The target was a bacterial CBS domain-containing protein.

Target sequence: MGGYDAAAIRQLVEHSAAAGTLDRQNHEALAGALDLQTLTLGDLLPQGQHPVKVAPDADVEAVQNAAACSGHLRILVQPDHTPESVPGVVHVRDTLTMEPSAPIQPLIQQALTLPSTTPLHEALASMRRNSRQLAAVTQDNRFTGVVTLTDVLRGVLPRAA

Starting minibinder sequence: MDEEEKKAKKYLKEIRKVLKRLSKKGNDKLSRVVDRLFDYFEERFRNGKLTAKQIEKRLKLIEKFPDDIIDWLKDLEEEEEEIE

Co-folded model of the target and the binder:
């Protein structure tokens, strides 16, 4: 199945309007396809959630265990008592030359943070511009979840049947 | 030779093998970084700073994320050149 081409879809709508005919099923399909271009990061939650995180006082071994169990290369860092705080991120590869008991604080990076109202195409551009594979999503400056670049790409492109 | 040491030597050999395979996708300078990493892991084991099980875990992480490990090796190589 070919994907939706926004330019081709727009031309179909304009051509149908000029001809004076657009049946209800085609109109509904075209409107649905165009609505995919208005999705926001908030629309991807909760599927963008990463269930695995560690506390800021964790050690390298805890991060490596979390990565091994989850299959995620990037592990969130957040205090248990402040789930609304924007988490940090530790990349597992940075731990490979450290002792298992070493603290992770020096490895914690600030997450790219984007509002939940951010359109997917803007989120994609921001993540690509900043070379980030993961973004923390906020609503009213409170952390509500995470999305990956893969999550965003799947949301921008039409799904094959 | 005890079982812990046998396991550690096996996993260290596998780490070196995997890192060498990955370094061939980079450049010749990455081979020296791989040799230094092998020596580092071996020294950590000899000094009781890593167990065989912890070495195995690192092997599995290295195997699971090959593209990220290649980038990591390049970053380590660049850091080494800046020190020199």
């Amino acid at each position: 199945m070919g994907g939706y081409d926004a330019a081709a879809i727009r031309q179909l709508v304009e051509h149908s309007a000029a001809a004076g005919t657009l049946d209800r099923q085609n109109h509904e399909a075209l409107a649905g396809a165009l609505d995919l271009q208005t999705l926001t990061l908030g629309d991807l939650l909760p599927q963008g959630q990463h269930p695995v995180k560690v506390a800021p006082d964790a050690d390298v071994e805890a991060v490596q265990n979390a990565a091994a169990c989850s299959g995620h290369l990037r592990i969130l860092v957040q205090p248990d008592h402040t789930p609304e705080s924007v988490p940090g991120v530790v990349h597992v590869r940075d731990t490979l030359t450290m002792e298992p008991s070493a603290p992770i604080q020096p490895l914690i990076q600030q997450a790219l943070t984007l509002p939940s109202t951010t359109p997917l195409h803007e989120a994609l551009a921001s993540m690509r511009r900043n070379s980030r594979q993961l973004a923390a999503v906020t609503q009213d400056n409170r952390f509500t979840g995470v999305v990956t670049l893969t999550d965003v790409l799947r949301g921008v492109l039409p799904r094959a049947a | 030779m005890d079982e812990e040491e046998k396991k550690a030597k096996k996993y260290l050999k596998e780490i070196r093998k995997v890192l060498k395979r990955l370094s061939k996708k980079g450049n010749d300078k990455l081979s020296r970084v791989v040799d230094r990493l092998f020596d580092y892991f071996e020294e950590r084991f000899r000094n009781g700073k890593l167990t065989a099980k912890q070495i195995e875990k690192r092997l599995k992480l290295i195997e699971k994320f090959p593209d990220d490990i290649i980038d990591w090796l390049k970053d380590l190589e660049e850091e080494e050149e800046e020190i020199e």

All structures and binding outcomes described here were predicted by computation, and none was measured.

## Round 1

K49E/Q54H/D68E scored far below the starting design, which remained the baseline. The variant had no reliable predicted placement on the target. In the baseline, binder Lys49 formed a salt bridge with target Glu99, and Gln54 lay against target Pro100. Binder Asp68 touched target Leu73 and made a backbone hydrogen bond with Arg93. Reversing the charge at position 49 plausibly turned attraction into repulsion, although the three replacements could not be separated.

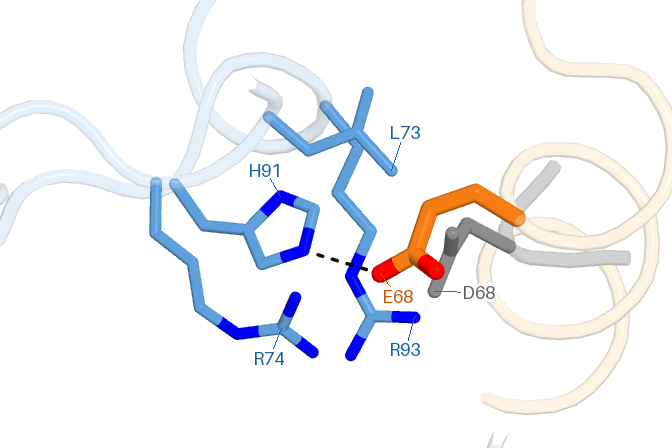
D68E near target Leu73, Arg74, His91 and Arg93, with the old side chain in gray, the new one in orange and target residues in blue. In every panel, a dashed line is a polar contact in that particular model; the discussion ignores those that don't recur across predictions.

## Round 2

With K64L/D68I, the modelled interface deteriorated sharply. No dependable complex emerged, and the baseline was kept. Binder Lys64, in helix 3, had only grazed target Ala67, Ala68 and Gly71. Isoleucine at position 68, in helix 4, removed a negative charge near target Arg74 and Arg93, which may have been the more costly change.

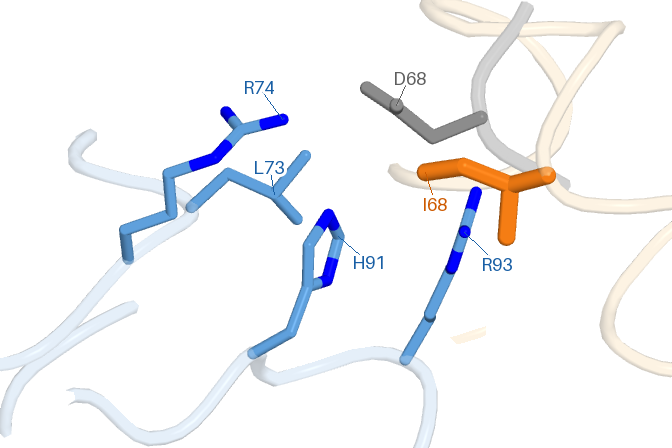
D68I, laid onto the baseline pose, near target Leu73, Arg74, His91 and Arg93.

## Round 3

K57V/W72G ranked lower than the baseline and was dropped. In helix 3, valine kept the contact that Lys57 had made with target Gln64, but lost the salt bridge to Glu61 and the hydrogen bond to Asn65. In helix 4, Trp72 had covered target Arg93, Leu96 and Thr97, whereas glycine merely brushed Arg93.

Binder Phe41 and Arg58 also lost their packing against target Leu96. New hydrogen bonds, from binder Arg58 to target Gln64 and from binder Lys64 to the backbone of target Ala68, apparently did not compensate. Uncovering the hydrophobic Leu96 was a plausible cause of the decline.

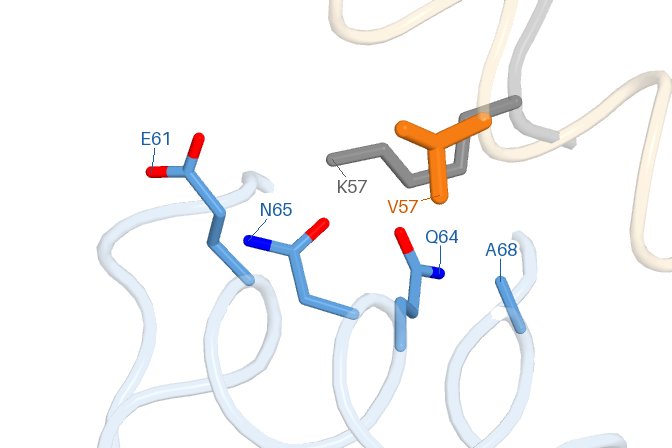
K57V beside target Glu61, Gln64, Asn65 and Ala68.

## Round 4

R44N/L61R/D71G was greatly inferior by the score and was discarded. Its position on the target was uncertain. Binder Leu61 had sat among target Gln64, Ala68, Val92 and Leu96, a largely nonpolar patch likely to accommodate a long, charged arginine poorly. The variant also gave up the charge with which Arg44, in helix 2, had paired with target Glu99. Binder Asp71 had been only marginally in contact with target Arg93.

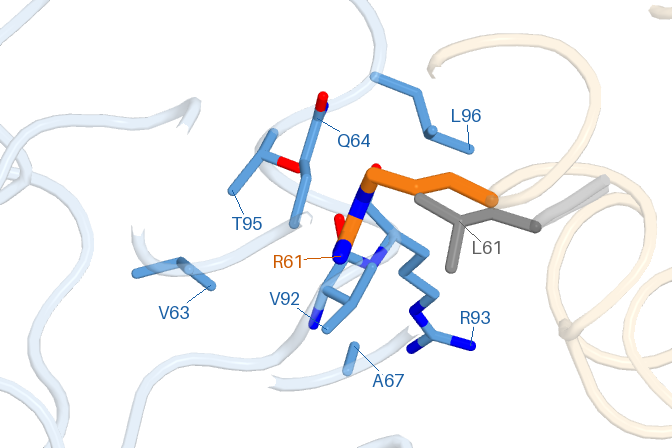
L61R, superimposed on the baseline pose, among target residues including Gln64, Ala67, Val92 and Leu96.

## Round 5

R58D/F65S/D75A ranked far lower, leaving the baseline unchanged. No convincing binding arrangement was predicted. Binder Arg58 had rested on target Gln64 and Leu96 and hydrogen-bonded to the backbone of Leu96 and Met98, which a short aspartate probably could not reproduce. Serine removed the ring that Phe65, in a binder loop, had placed on target Leu73. Alanine removed an acidic group at the fringe of target Arg93. Any of these losses could have contributed.

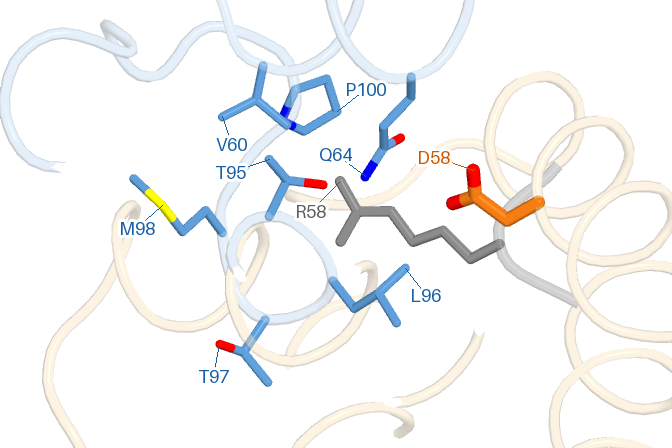
R58D, overlaid on the baseline pose, near target residues including Gln64, Leu96, Met98 and Pro100.

## Round 6

Y40F/L61I scored above the starting design and became the baseline. In helix 2, Phe40 still lay against target Thr97 but lacked the hydroxyl with which tyrosine had bonded to that residue's backbone. In helix 3, Ile61 retained target Gln64, Val92 and Leu96 while losing Ala68. The contacts thus did not explain the gain, although they suggested that the hydrogen bond was dispensable and that isoleucine suited the nonpolar patch.

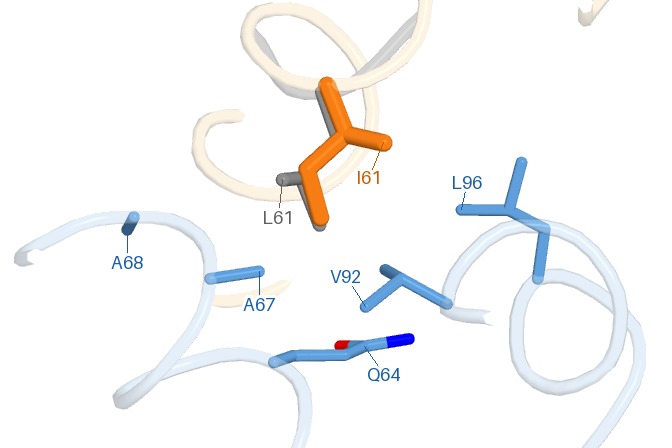
L61I among target Gln64, Ala67, Ala68, Val92 and Leu96.

## Round 7

R58Q/D68E scored well below the new baseline and was set aside. The prediction did not settle on a trustworthy complex. Binder Arg58 had hydrogen-bonded to target Gln64 as well as to the Leu96 and Met98 backbone, and glutamine offered less reach and no charge. Glutamate lengthened the acidic side chain beside target Leu73 and Arg93. Without a usable structure, the decline could not be traced to either replacement.

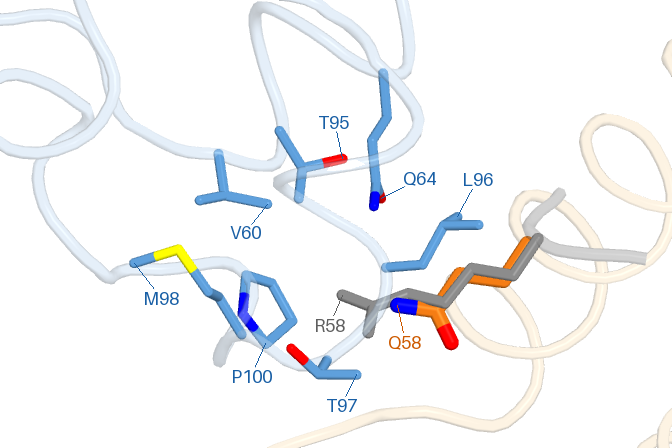
R58Q near target residues including Gln64, Leu96, Met98 and Pro100.

## Round 8

The modelled interface deteriorated severely with D68E/W72G, and the baseline stood. This variant also could not be placed with confidence. Both replacements lay in helix 4 at positions facing target Arg93. As in round 3, glycine removed the broad tryptophan surface over target Leu96 and Thr97, and its flexibility may also have destabilized the helix.

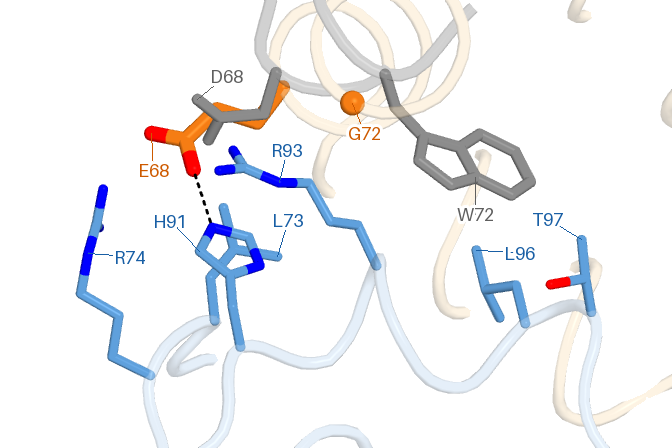
D68E/W72G near target Leu73, Arg74, His91, Arg93, Leu96 and Thr97.

## Round 9

Q54N/F65H/D68E was superior by the score and was adopted as the baseline. Binder Glu68 kept the contact with target Leu73 and formed salt bridges with Arg74 and Arg93 in place of the aspartate's backbone hydrogen bond, consistent with its longer reach. Phe65 had lain along target Gly71, His72 and Leu73. Histidine kept a ring on Leu73 and added a hydrogen bond to the Gly71 backbone.

Binder Asn54 stayed on target Pro100 but lacked the hydrogen bond that Gln54 had made to Glu61 in the preceding baseline. Binder Lys57 lost contact with target Glu61 and Gln64, and Ile61 with Leu96. Because D68E had appeared in three much poorer variants, any benefit from it seemed to depend on the accompanying residues.

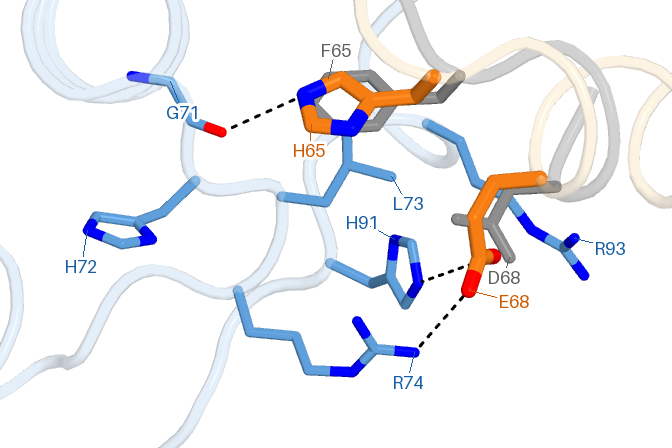
D68E/F65H beside target Gly71, His72, Leu73, Arg74, His91 and Arg93.

## Round 10

The modelled interface improved with K57V/R58Q, and both replacements were carried forward. Binder Lys57 had touched and hydrogen-bonded to target Asn65, whereas valine lay against Gln64. Gln58 preserved the hydrogen bond to target Gln64 but gave up the arginine's packing and its backbone bonds to Leu96 and Met98. Binder Asn54 gained a hydrogen bond to target Glu61, and Lys60 and Ile61 came into contact with Ala68, while Trp72 left Thr97.

The smaller side chains may have let helix 3 settle more closely against the target helix. Each replacement had earlier been part of a poorer variant, in rounds 3 and 7, so context again appeared to matter.

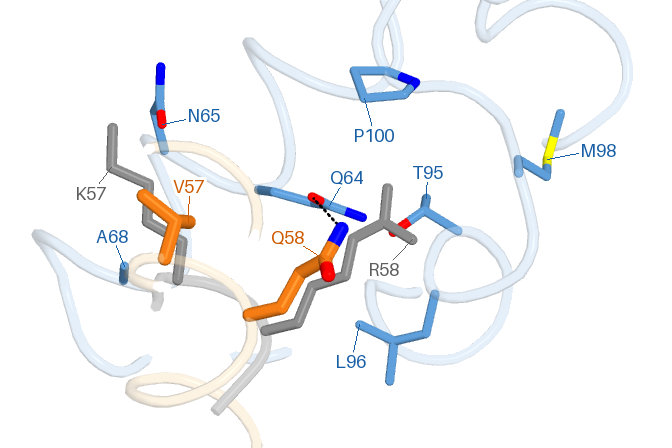
K57V/R58Q near target residues including Gln64, Asn65, Ala68, Leu96 and Met98.

## Round 11

K29D/L50V scored about level with the baseline and was not retained. Position 29, in helix 2, had no persistent target contact with either charge. At loop position 50, valine rested on target Pro100 as leucine had. Binder Arg44 gained hydrogen bonds to the backbone of target Leu96 and Met98, and Gln58 came to touch Leu96, without a clear predicted benefit.

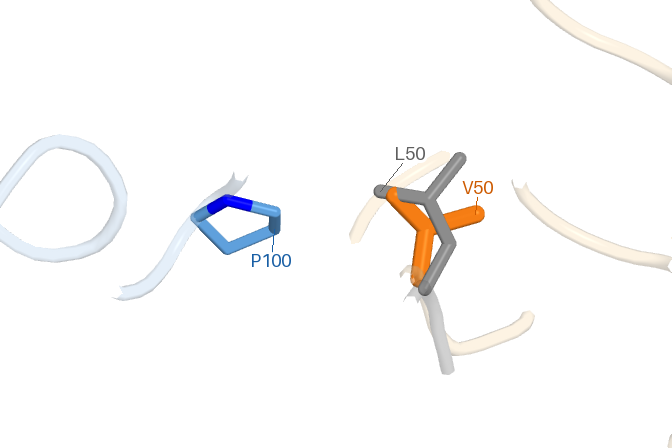
L50V against target Pro100.

## Round 12

D2S/L50V likewise ranked alongside the baseline, which was kept. Binder position 2 stayed clear of the interface. Val50 again met target Pro100, and the same backbone hydrogen bonds from binder Arg44 appeared. Together with round 11, this suggested that either aliphatic residue was adequate against the proline ring.

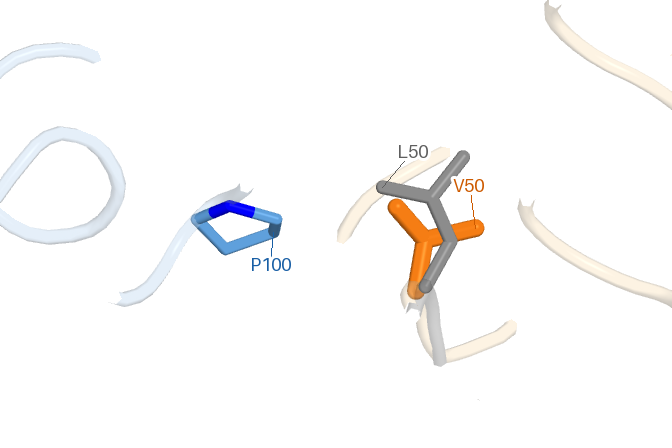
L50V next to target Pro100.

## Round 13

F41I/E82A was inferior by the score and was not adopted. Binder Phe41, in helix 2, had only just reached target Leu96, and isoleucine made no lasting contact. Position 82, near the end of helix 4, was away from the target in both designs. Binder Lys64 gained contact with target Gly71, and Trp72 with Thr97, so the contacts did not readily account for the decline. The phenylalanine may have supported the binder's own packing.

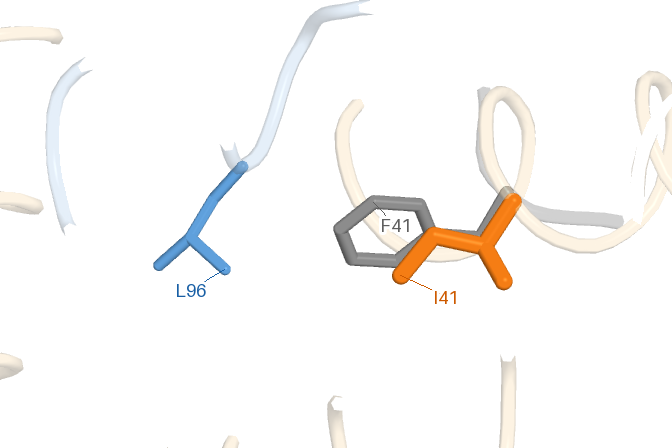
F41I near target Leu96.

## Round 14

V57M/Q58F ranked far below the baseline and was discarded. No reliable complex was obtained. Both original binder residues had engaged target Gln64, Val57 by packing and Gln58 by a hydrogen bond. Phenylalanine could not supply that bond, and two bulkier hydrophobic side chains may have disturbed the fit of helix 3.

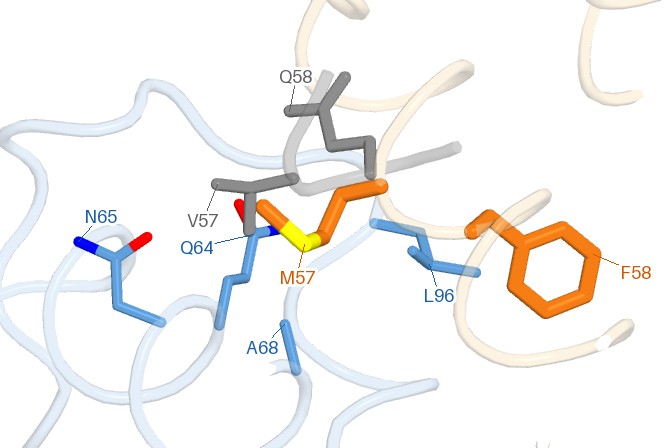
V57M/Q58F near target Gln64, Asn65, Ala68 and Leu96.

## Round 15

R36Y/F41I/E82A scored far below the baseline and was not kept. None of the three new binder residues contacted the target consistently. The variant differed from that of round 13 only by R36Y, in helix 2, which implicated this replacement in the steeper decline. Arg36 had no stable target contact either, so an indirect effect on the binder's fold or charge was possible.

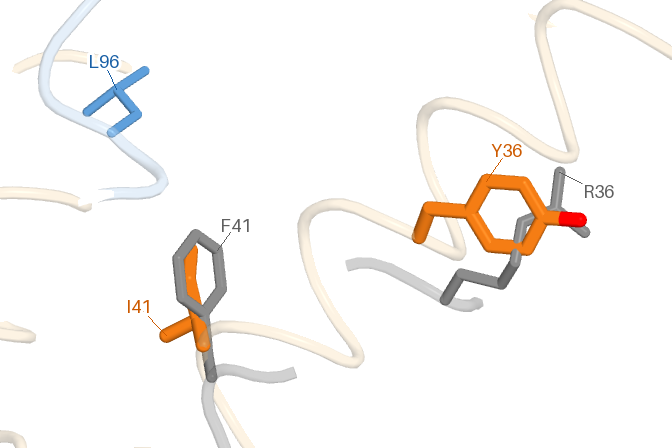
R36Y/F41I, shown with target Leu96.

## The resulting design

The best design was that of round 10, carrying Y40F/Q54N/K57V/R58Q/L61I/F65H/D68E. It ranked far higher than the starting design, and its interface was predicted with confidence.

Final sequence: MDEEEKKAKKYLKEIRKVLKRLSKKGNDKLSRVVDRLFDFFEERFRNGKLTAKNIEVQLKIIEKHPDEIIDWLKDLEEEEEEIE

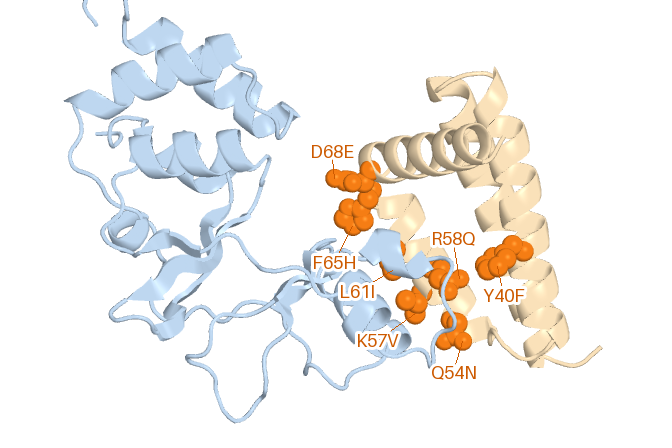
The whole final complex, with the target in pale blue, the binder in pale orange and side chains that differ from the start as orange spheres.

## What the predictions favored

The predictions favored a nonpolar center, with binder Ile61 against target Gln64, Ala67, Ala68 and Val92, and the large ring of Trp72 over target Arg93 and Leu96. Along the target helix, they favored modestly sized side chains, with binder Val57 and the hydrogen-bonding Gln58 at target Gln64, and Asn54 at target Glu61.

Charges were complementary at the edges. Binder Glu68 and Asp75 paired with target Arg74 and Arg93, respectively, while binder Lys49 and Arg44 met target Glu99. A polar ring at binder position 65 served both target Leu73 and the Gly71 backbone. Binder Phe40 covered target Thr97, and either leucine or valine at position 50 sufficed for target Pro100.

Disfavored variants removed positive charge near target Glu99 or negative charge near the target arginines. Others placed arginine at binder position 61, glycine at 72, serine at 65, or aspartate or phenylalanine at 58, or replaced Phe41 and Arg36 despite their slight or absent target contact. Since every round combined replacements, these preferences applied most securely to the combinations modelled.